# Antibody substitutions against an RsbU N-terminal domain protein

The target is a phosphoserine phosphatase RsbU N-terminal domain-containing protein from Actinomycetes.

Target sequence: MSPLERLARDYRMALLSYLPRREEAALNRGYELGRSAVIEQVGLLELARVHHDVFLAVLEETQADDVLPVAAAASEFLMEVLATFDMTQRSLHESRPAARGPRPGGGVTASRSRAEHAGRTRARRD

Starting antibody Fv, numbered sequentially along each chain: VH: QVQLVQSGAEVKKPGASVKVSCKAFGYTFTSHRIHWVRQAPGQGLEWVGWIKPSTGKTRYAQKFQGRVTMTRDTSISTAYMELSRLRSDDTAVYYCARLPFPRYKYKDSWGQGTMVTVSS VL: DIQMTQSPSSVSASVGDRVTIACQASQYGDDFVNWYQQRPGKAPQLLIYAASSLQSGVPSRFSGSGSGTDFTLTINSLQPEDFATYYCQQILELPHTFGGGTKLEIK

The predicted pose of the binder on its target:
Amino acid sequence: MSPLERLARDYRMALLSYLPRREEAALNRGYELGRSAVIEQVGLLELARVHHDVFLAVLEETQADDVLPVAAAASEFLMEVLATFDMTQRSLHESRPAARGPRPGGGVTASRSRAEHAGRTRARRD
Amino acid sequence: QVQLVQSGAEVKKPGASVKVSCKAFGYTFTSHRIHWVRQAPGQGLEWVGWIKPSTGKTRYAQKFQGRVTMTRDTSISTAYMELSRLRSDDTAVYYCARLPFPRYKYKDSWGQGTMVTVSS
Amino acid sequence: DIQMTQSPSSVSASVGDRVTIACQASQYGDDFVNWYQQRPGKAPQLLIYAASSLQSGVPSRFSGSGSGTDFTLTINSLQPEDFATYYCQQILELPHTFGGGTKLEIK
């Protein structure tokens, strides 16, 4: 299974886990997806395409009364994934040799990710 | 009260076709998919497919692709499943159901089942 | 397609017993497993969704657990009306495959 295929499968599972109860544990998986995409060298447009395809497939199965709530929840989930993608990508830029001058205040955005207003845990692999 | 009422039992010969109906009451027919699930005597449940009544779009399990056709008539709130080229192993009770997904604020609703017997 | 393997295929138990039914998915399914009860001669009825959440009106003696590939349905303090066949179903991807079922017989 390619990294992109694995990401798409994992994205669908995390999103579908979030939709019924909108629980923080499922949002944390969104956080991990954003980080994993950067590590696996999946580009931003590829990640957005994964969301697009998964979201439309879910909506095809969604009953009419739930379309708006499901769309809102999916949008919130995407924001978590993108926030983490952005933070991880910035962290990688700060660790590059050309950027290692005496100064850059690395990791600046880690503590204020968009997931905080969704109650996201901040547990890291560290 | 949500209710799904199916057509009566059918006896068919191998090679024939059967068309089962499922009439919906107590909710907006076009707002929910209708699933079809079958159960051979003494056996487990088998998902056949679904139809989206608002658009007529369908999805079928691969096993039934090419032999099953699901349709609906929104003017009478009725879904249909037609199975062609019947074989003896198509003998089963066929259920229609309204199943919640991806949120579960509505209960599942099932028809009473339609026995289809395929015999020489 | 995702295969769902239930065990045991049947179990006999007494009123008041605790029974556990297992279901295994052939691929990682997170918590996208539903459980159904089917009483003899009746249509199935949803008991549990998303692996562990009880559908409205389901008695609290029913519970579900699991994540990934291994899922369980537990019935505490069996009642006579619990004589039925129980099915798991994965809802991660189409087709929404059912397990083979577990027939619960009350002694």

All structures and binding effects described here come from computation rather than measurement.

## VH F101S

How does VH F101S alter the interaction between the antibody and the target?

Prediction: The interaction is diminished, and the starting design remains the current lead. VH Phe101, in CDR-H3, rests against target Leu16 and Glu61. The mutant cannot be placed reliably on the target, so its contacts are unknown, but serine is probably too small and polar to replace the ring.

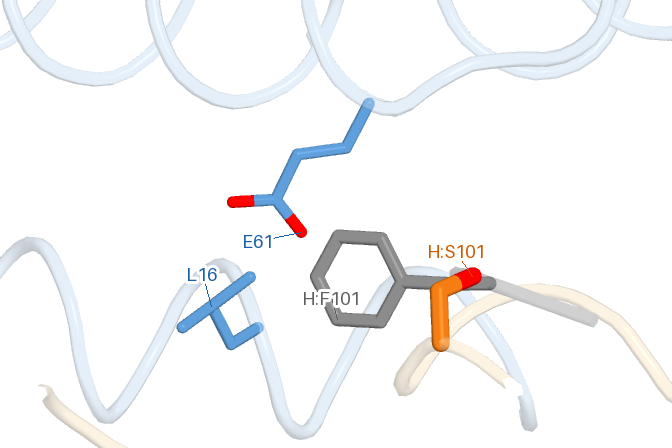
VH F101S beside target Leu16 and Glu61, with the old side chain gray, the new one orange and target residues blue. Only one of the repeated predictions is pictured each time, with dashes for its possible hydrogen bonds; the description keeps to bonds found in a majority of the models.

## VL S53D

I need a binder at least as good as the current lead. Does VL S53D clear that bar?

Prediction: No, it falls short. VL Ser53, in CDR-L2, hydrogen-bonds to target Arg21. Aspartate could in principle pair with that arginine, but the mutant's modelled position is uncertain, and the contacts leave the decline unexplained.

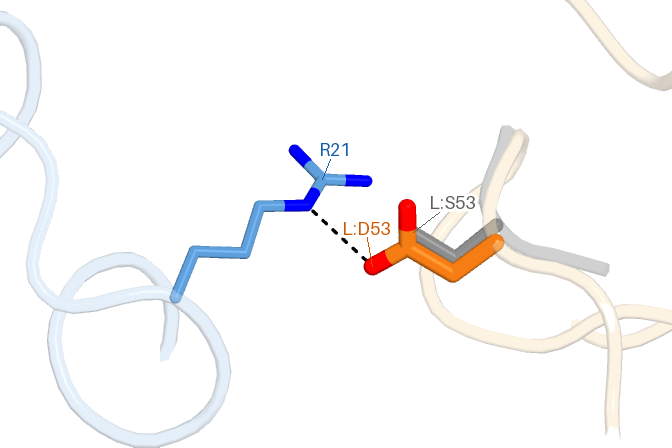
VL S53D beside target Arg21.

## VH F101I

With VH F101I, does the antibody become less sticky toward the target?

Prediction: Yes, less sticky. No dependable structure shows whether isoleucine reaches target Leu16 and Glu61 as the phenylalanine does. Since both a polar and a hydrophobic replacement lose ground, the size or flat shape of the ring probably matters.

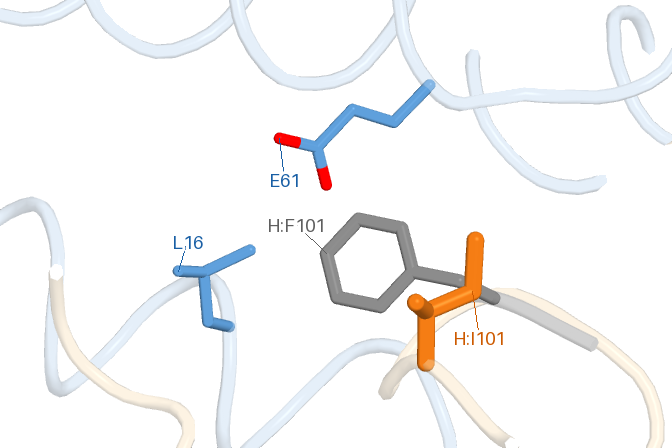
VH F101I with target Leu16 and Glu61.

## VH H32T

Should the VH H32T mutant be considered a downgrade from the current lead?

Prediction: No, essentially a lateral move. VH His32, in CDR-H1, lies against target Gln63 and hydrogen-bonds to it, while threonine keeps the contact without the bond. Gains and losses elsewhere in the interface may balance out. Histidine stays.

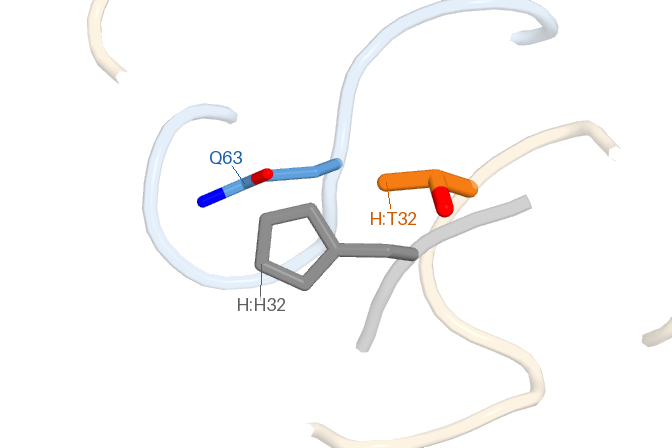
VH H32T next to target Gln63.

## VL L92D

What does VL L92D do to the interaction with the target?

Prediction: It weakens the interaction. VL Leu92, in CDR-L3, touches target Met13 and makes a backbone hydrogen bond to target Arg12. The mutant yields no trustworthy arrangement, though a short, charged side chain plausibly makes a poor neighbor for methionine.

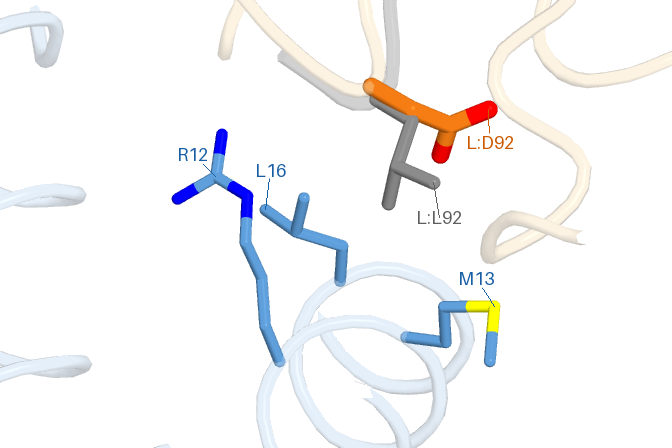
VL L92D overlaid on the starting design's pose, with target Arg12, Met13 and Leu16.

## VL H96R

Is the VL H96R mutant at least as good as the current lead?

Prediction: Yes, it surpasses it and becomes the current lead. VL His96, in CDR-L3, only grazes target Glu61, whereas the longer, positive arginine forms a salt bridge with it. VH Arg59 also gains a salt bridge to target Glu60. These pairings apparently outweigh the like charge of nearby target Arg12 and the loss of contact between VL Leu92 and target Met13.

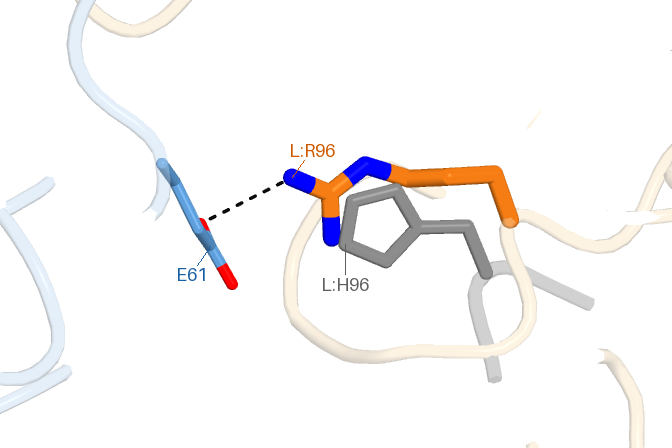
VL H96R beside target Glu61.

## VL F32L

Does VL F32L make the antibody less sticky toward the target?

Prediction: No, it becomes far stickier, and the substitution joins VL H96R in the current lead. VL Phe32, in CDR-L1, sits against Met13, Leu16 and Ser17 on a target helix. Leucine keeps the hydrophobic partners and leaves Ser17, which now hydrogen-bonds to VL Asp31.

VL Tyr49 also meets target Pro20, and VH Arg103 shifts its packing from target Asp66 to Leu19. The smaller side chain may let the surrounding surfaces fit together more closely.

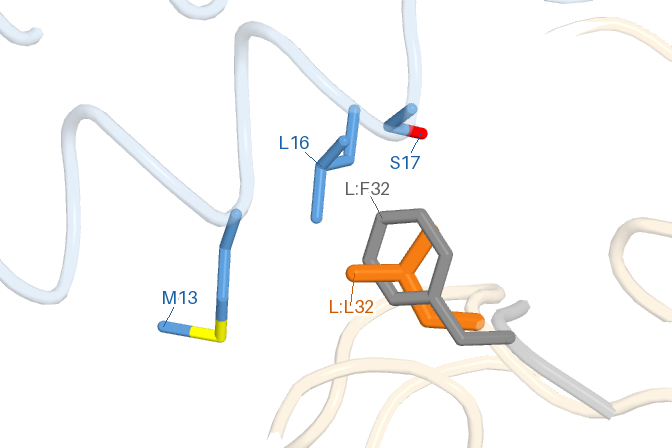
VL F32L with target Met13, Leu16 and Ser17.

## VL S52T

Is VL S52T a step down from the current lead?

Prediction: No, a step sideways. VL Ser52, in CDR-L2, scarcely reaches target Arg21, while threonine hydrogen-bonds to it. That arginine already has polar partners on VL, so another may add little. Serine stays.

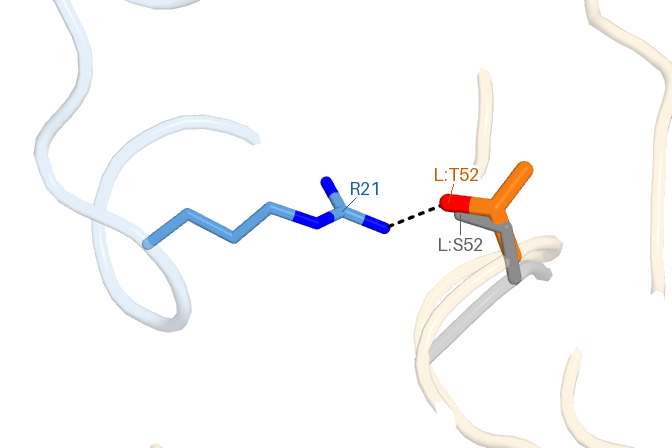
VL S52T next to target Arg21.

## VL Y28V

How does the VL Y28V substitution affect the interaction?

Prediction: It leaves the interaction about the same and is not carried forward. VL Tyr28, in CDR-L1, leans on target Met13, which valine only brushes. The ring may be dispensable because other VL residues also cover that methionine.

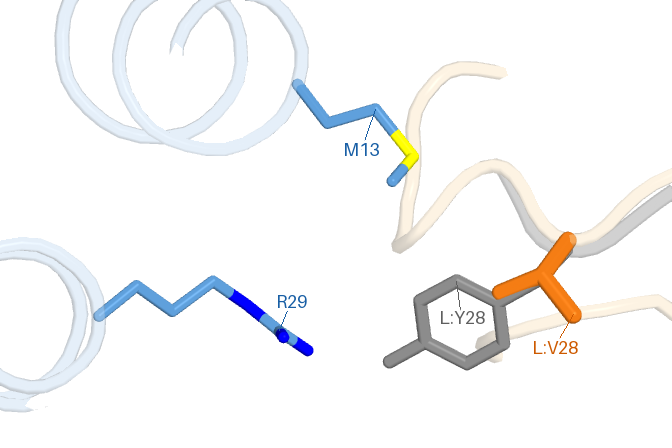
VL Y28V with target Met13 and Arg29.

## VL S53D alongside VL H96R and F32L

Added to the current lead, does VL S53D give a binder at least as good?

Prediction: Yes, it roughly matches the lead without replacing it. The serine's hydrogen bond to target Arg21 becomes a salt bridge, whose benefit may be offset by the cost of stripping water from the charges. The same substitution is unfavorable in the starting design, so its effect seems to depend on the rest of the antibody.

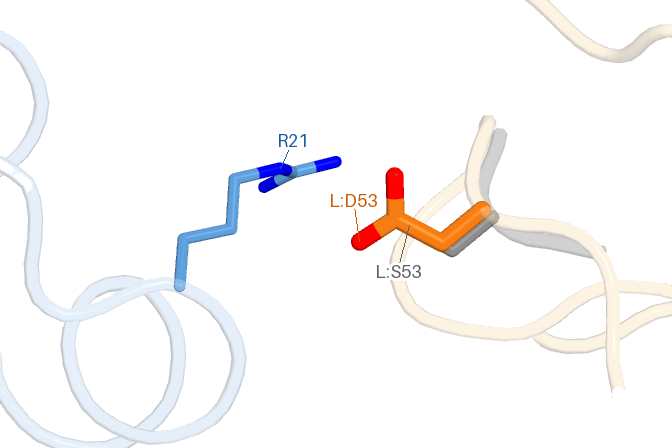
VL S53D with target Arg21.

## VL L92Q

Is the VL L92Q mutant less sticky toward the target?

Prediction: No, about equally sticky, and leucine stays. In the current lead, VL Leu92 touches target Arg12 and Met13. Glutamine gives up packing against Arg12 but keeps the backbone hydrogen bond to it and the Met13 contact. This suggests that aspartate's trouble here is its charge or shortness, rather than polarity alone.

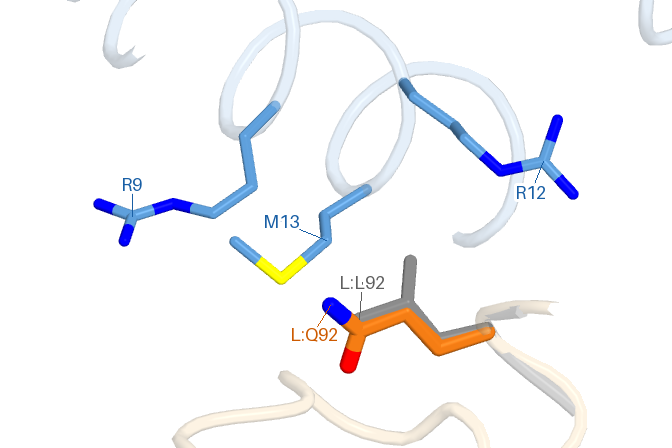
VL L92Q near target Arg9, Arg12 and Met13.

## VH R33Y

Does VH R33Y count as a downgrade from the current lead?

Prediction: No, the two are about level. VH Arg33, in CDR-H1, hydrogen-bonds to the backbone of target Glu60 and Glu61 and lies against Glu61. Tyrosine touches both but bonds only to Glu60. Added packing and new CDR-H3 contacts with target Gln63 and Asp66 may compensate. The lead is unchanged.

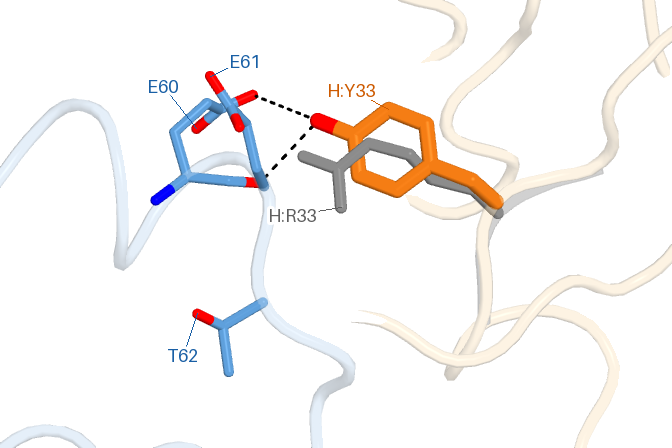
VH R33Y with target Glu60, Glu61 and Thr62.

## VH R103L

How does VH R103L change the interaction with the target?

Prediction: The interaction is essentially unaltered, and arginine stays. VH Arg103, in CDR-H3, lies across target Leu19 and Val70 and forms a salt bridge with Asp66, but sits near the target's positive Arg22. Leucine touches Leu19, Asp66 and Val70, shedding both the attraction and the repulsion, while VL Glu93 gains a salt bridge to target Arg9. A positive charge at VH 103 therefore seems optional.

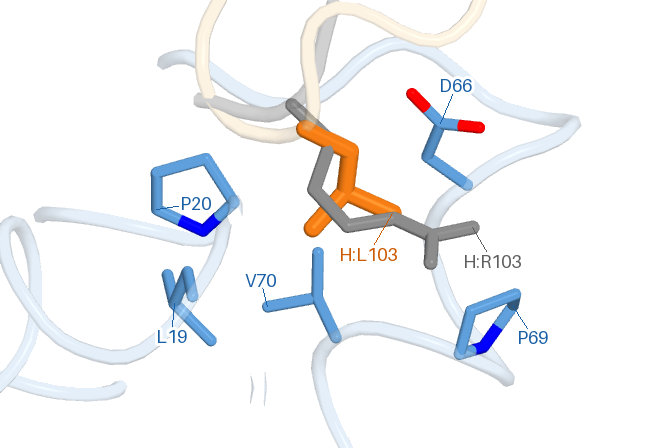
VH R103L among target Leu19, Pro20, Asp66, Pro69 and Val70.

## VL Y28H

If the current lead sets the bar, does VL Y28H reach it?

Prediction: Yes, it about equals the lead, which keeps its tyrosine. The mutant trades packing against target Met13 for a backbone hydrogen bond to target Arg9, a kind of contact that need not depend on the side chain.

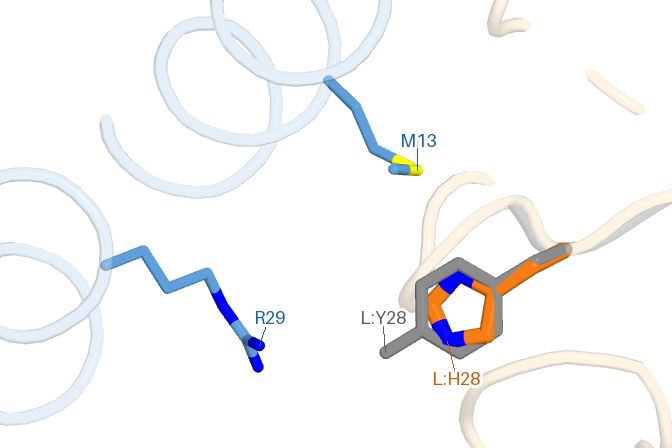
VL Y28H near target Met13 and Arg29.

## VL Y28D

Does the antibody lose stickiness with VL Y28D?

Prediction: No, it is about as sticky, and the lead stands. Like histidine, aspartate leaves target Met13 and shows a backbone hydrogen bond to target Arg9. With aromatic, aliphatic and acidic residues faring alike, VL 28 appears permissive.

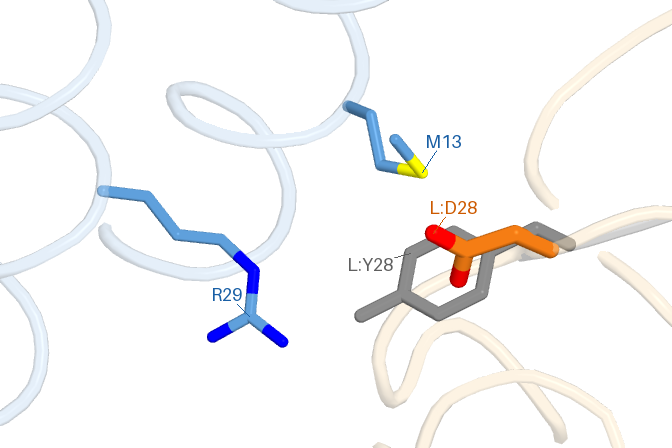
VL Y28D with target Met13 and Arg29.

## VH R103S

Should VH R103S be regarded as a downgrade from the current lead?

Prediction: Yes, a large one. Serine hydrogen-bonds to target Asp66 but no longer reaches Leu19 or Val70. Packing also disappears between VH Pro102 and target Val70, VL Tyr49 and target Pro20, and VL Leu92 and target Arg12. Since leucine is tolerated here, the likely cause is the loss of nonpolar bulk.

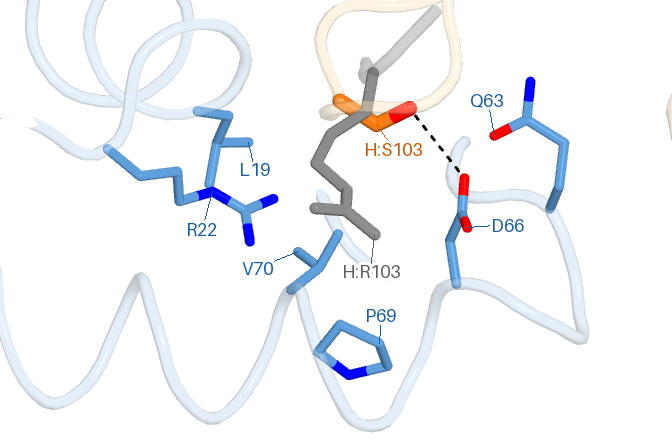
VH R103S among target Leu19, Arg22, Gln63, Asp66, Pro69 and Val70.

## VH R33L

What effect does VH R33L have on the interaction?

Prediction: The interaction is enhanced, and this mutant becomes the current lead. Leucine drops the arginine's hydrogen bonds to the backbone of target Glu60 and Glu61 but still rests on Glu61. VH Trp50 now lies against Glu60 and hydrogen-bonds to Glu61. A compact leucine may give the tryptophan room that arginine and tyrosine do not.

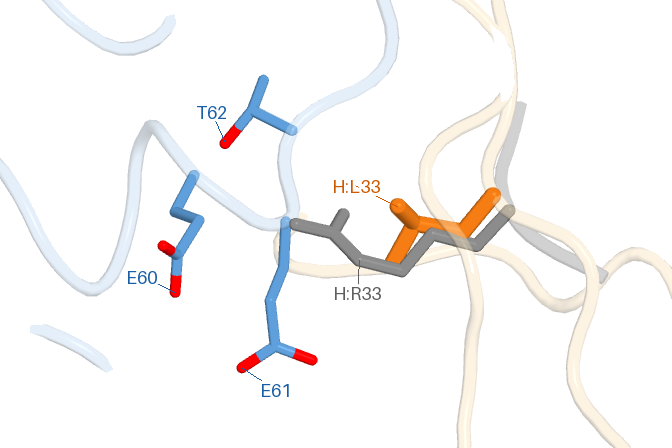
VH R33L with target Glu60, Glu61 and Thr62.

## The resulting design

The best design overall carries VL H96R, VL F32L and VH R33L, and is predicted to bind far better than the starting antibody.

Final sequence: VH: QVQLVQSGAEVKKPGASVKVSCKAFGYTFTSHLIHWVRQAPGQGLEWVGWIKPSTGKTRYAQKFQGRVTMTRDTSISTAYMELSRLRSDDTAVYYCARLPFPRYKYKDSWGQGTMVTVSS VL: DIQMTQSPSSVSASVGDRVTIACQASQYGDDLVNWYQQRPGKAPQLLIYAASSLQSGVPSRFSGSGSGTDFTLTINSLQPEDFATYYCQQILELPRTFGGGTKLEIK

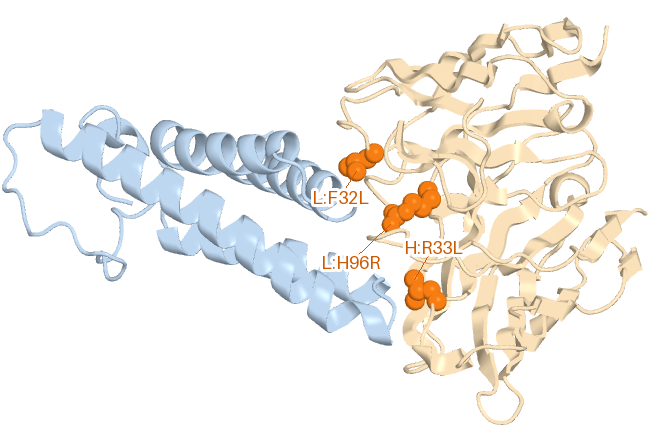
The whole final complex, with the target pale blue, the antibody pale orange and side chains that differ from the start as orange spheres.

## What does this target want from a binder?

The predictions favor hydrophobic coverage of target Met13, Leu16, Leu19 and Val70. That means phenylalanine at VH 101, a substantial side chain such as arginine or leucine at VH 103, and leucine in preference to phenylalanine at VL 32. Leucine or glutamine serves at VL 92.

Around target Glu60 and Glu61, they favor arginine at VL 96 for a salt bridge and leucine at VH 33, with VH Trp50 engaging the same glutamates. VL 28 accepts varied side chains, and extra polar bonding to target Arg21 from VL 52 or 53 brings no predicted gain.

The predictions argue against serine or isoleucine at VH 101, serine at VH 103 and aspartate at VL 92. Where a smaller side chain helps, it keeps the main packing contacts while other antibody residues gain their own.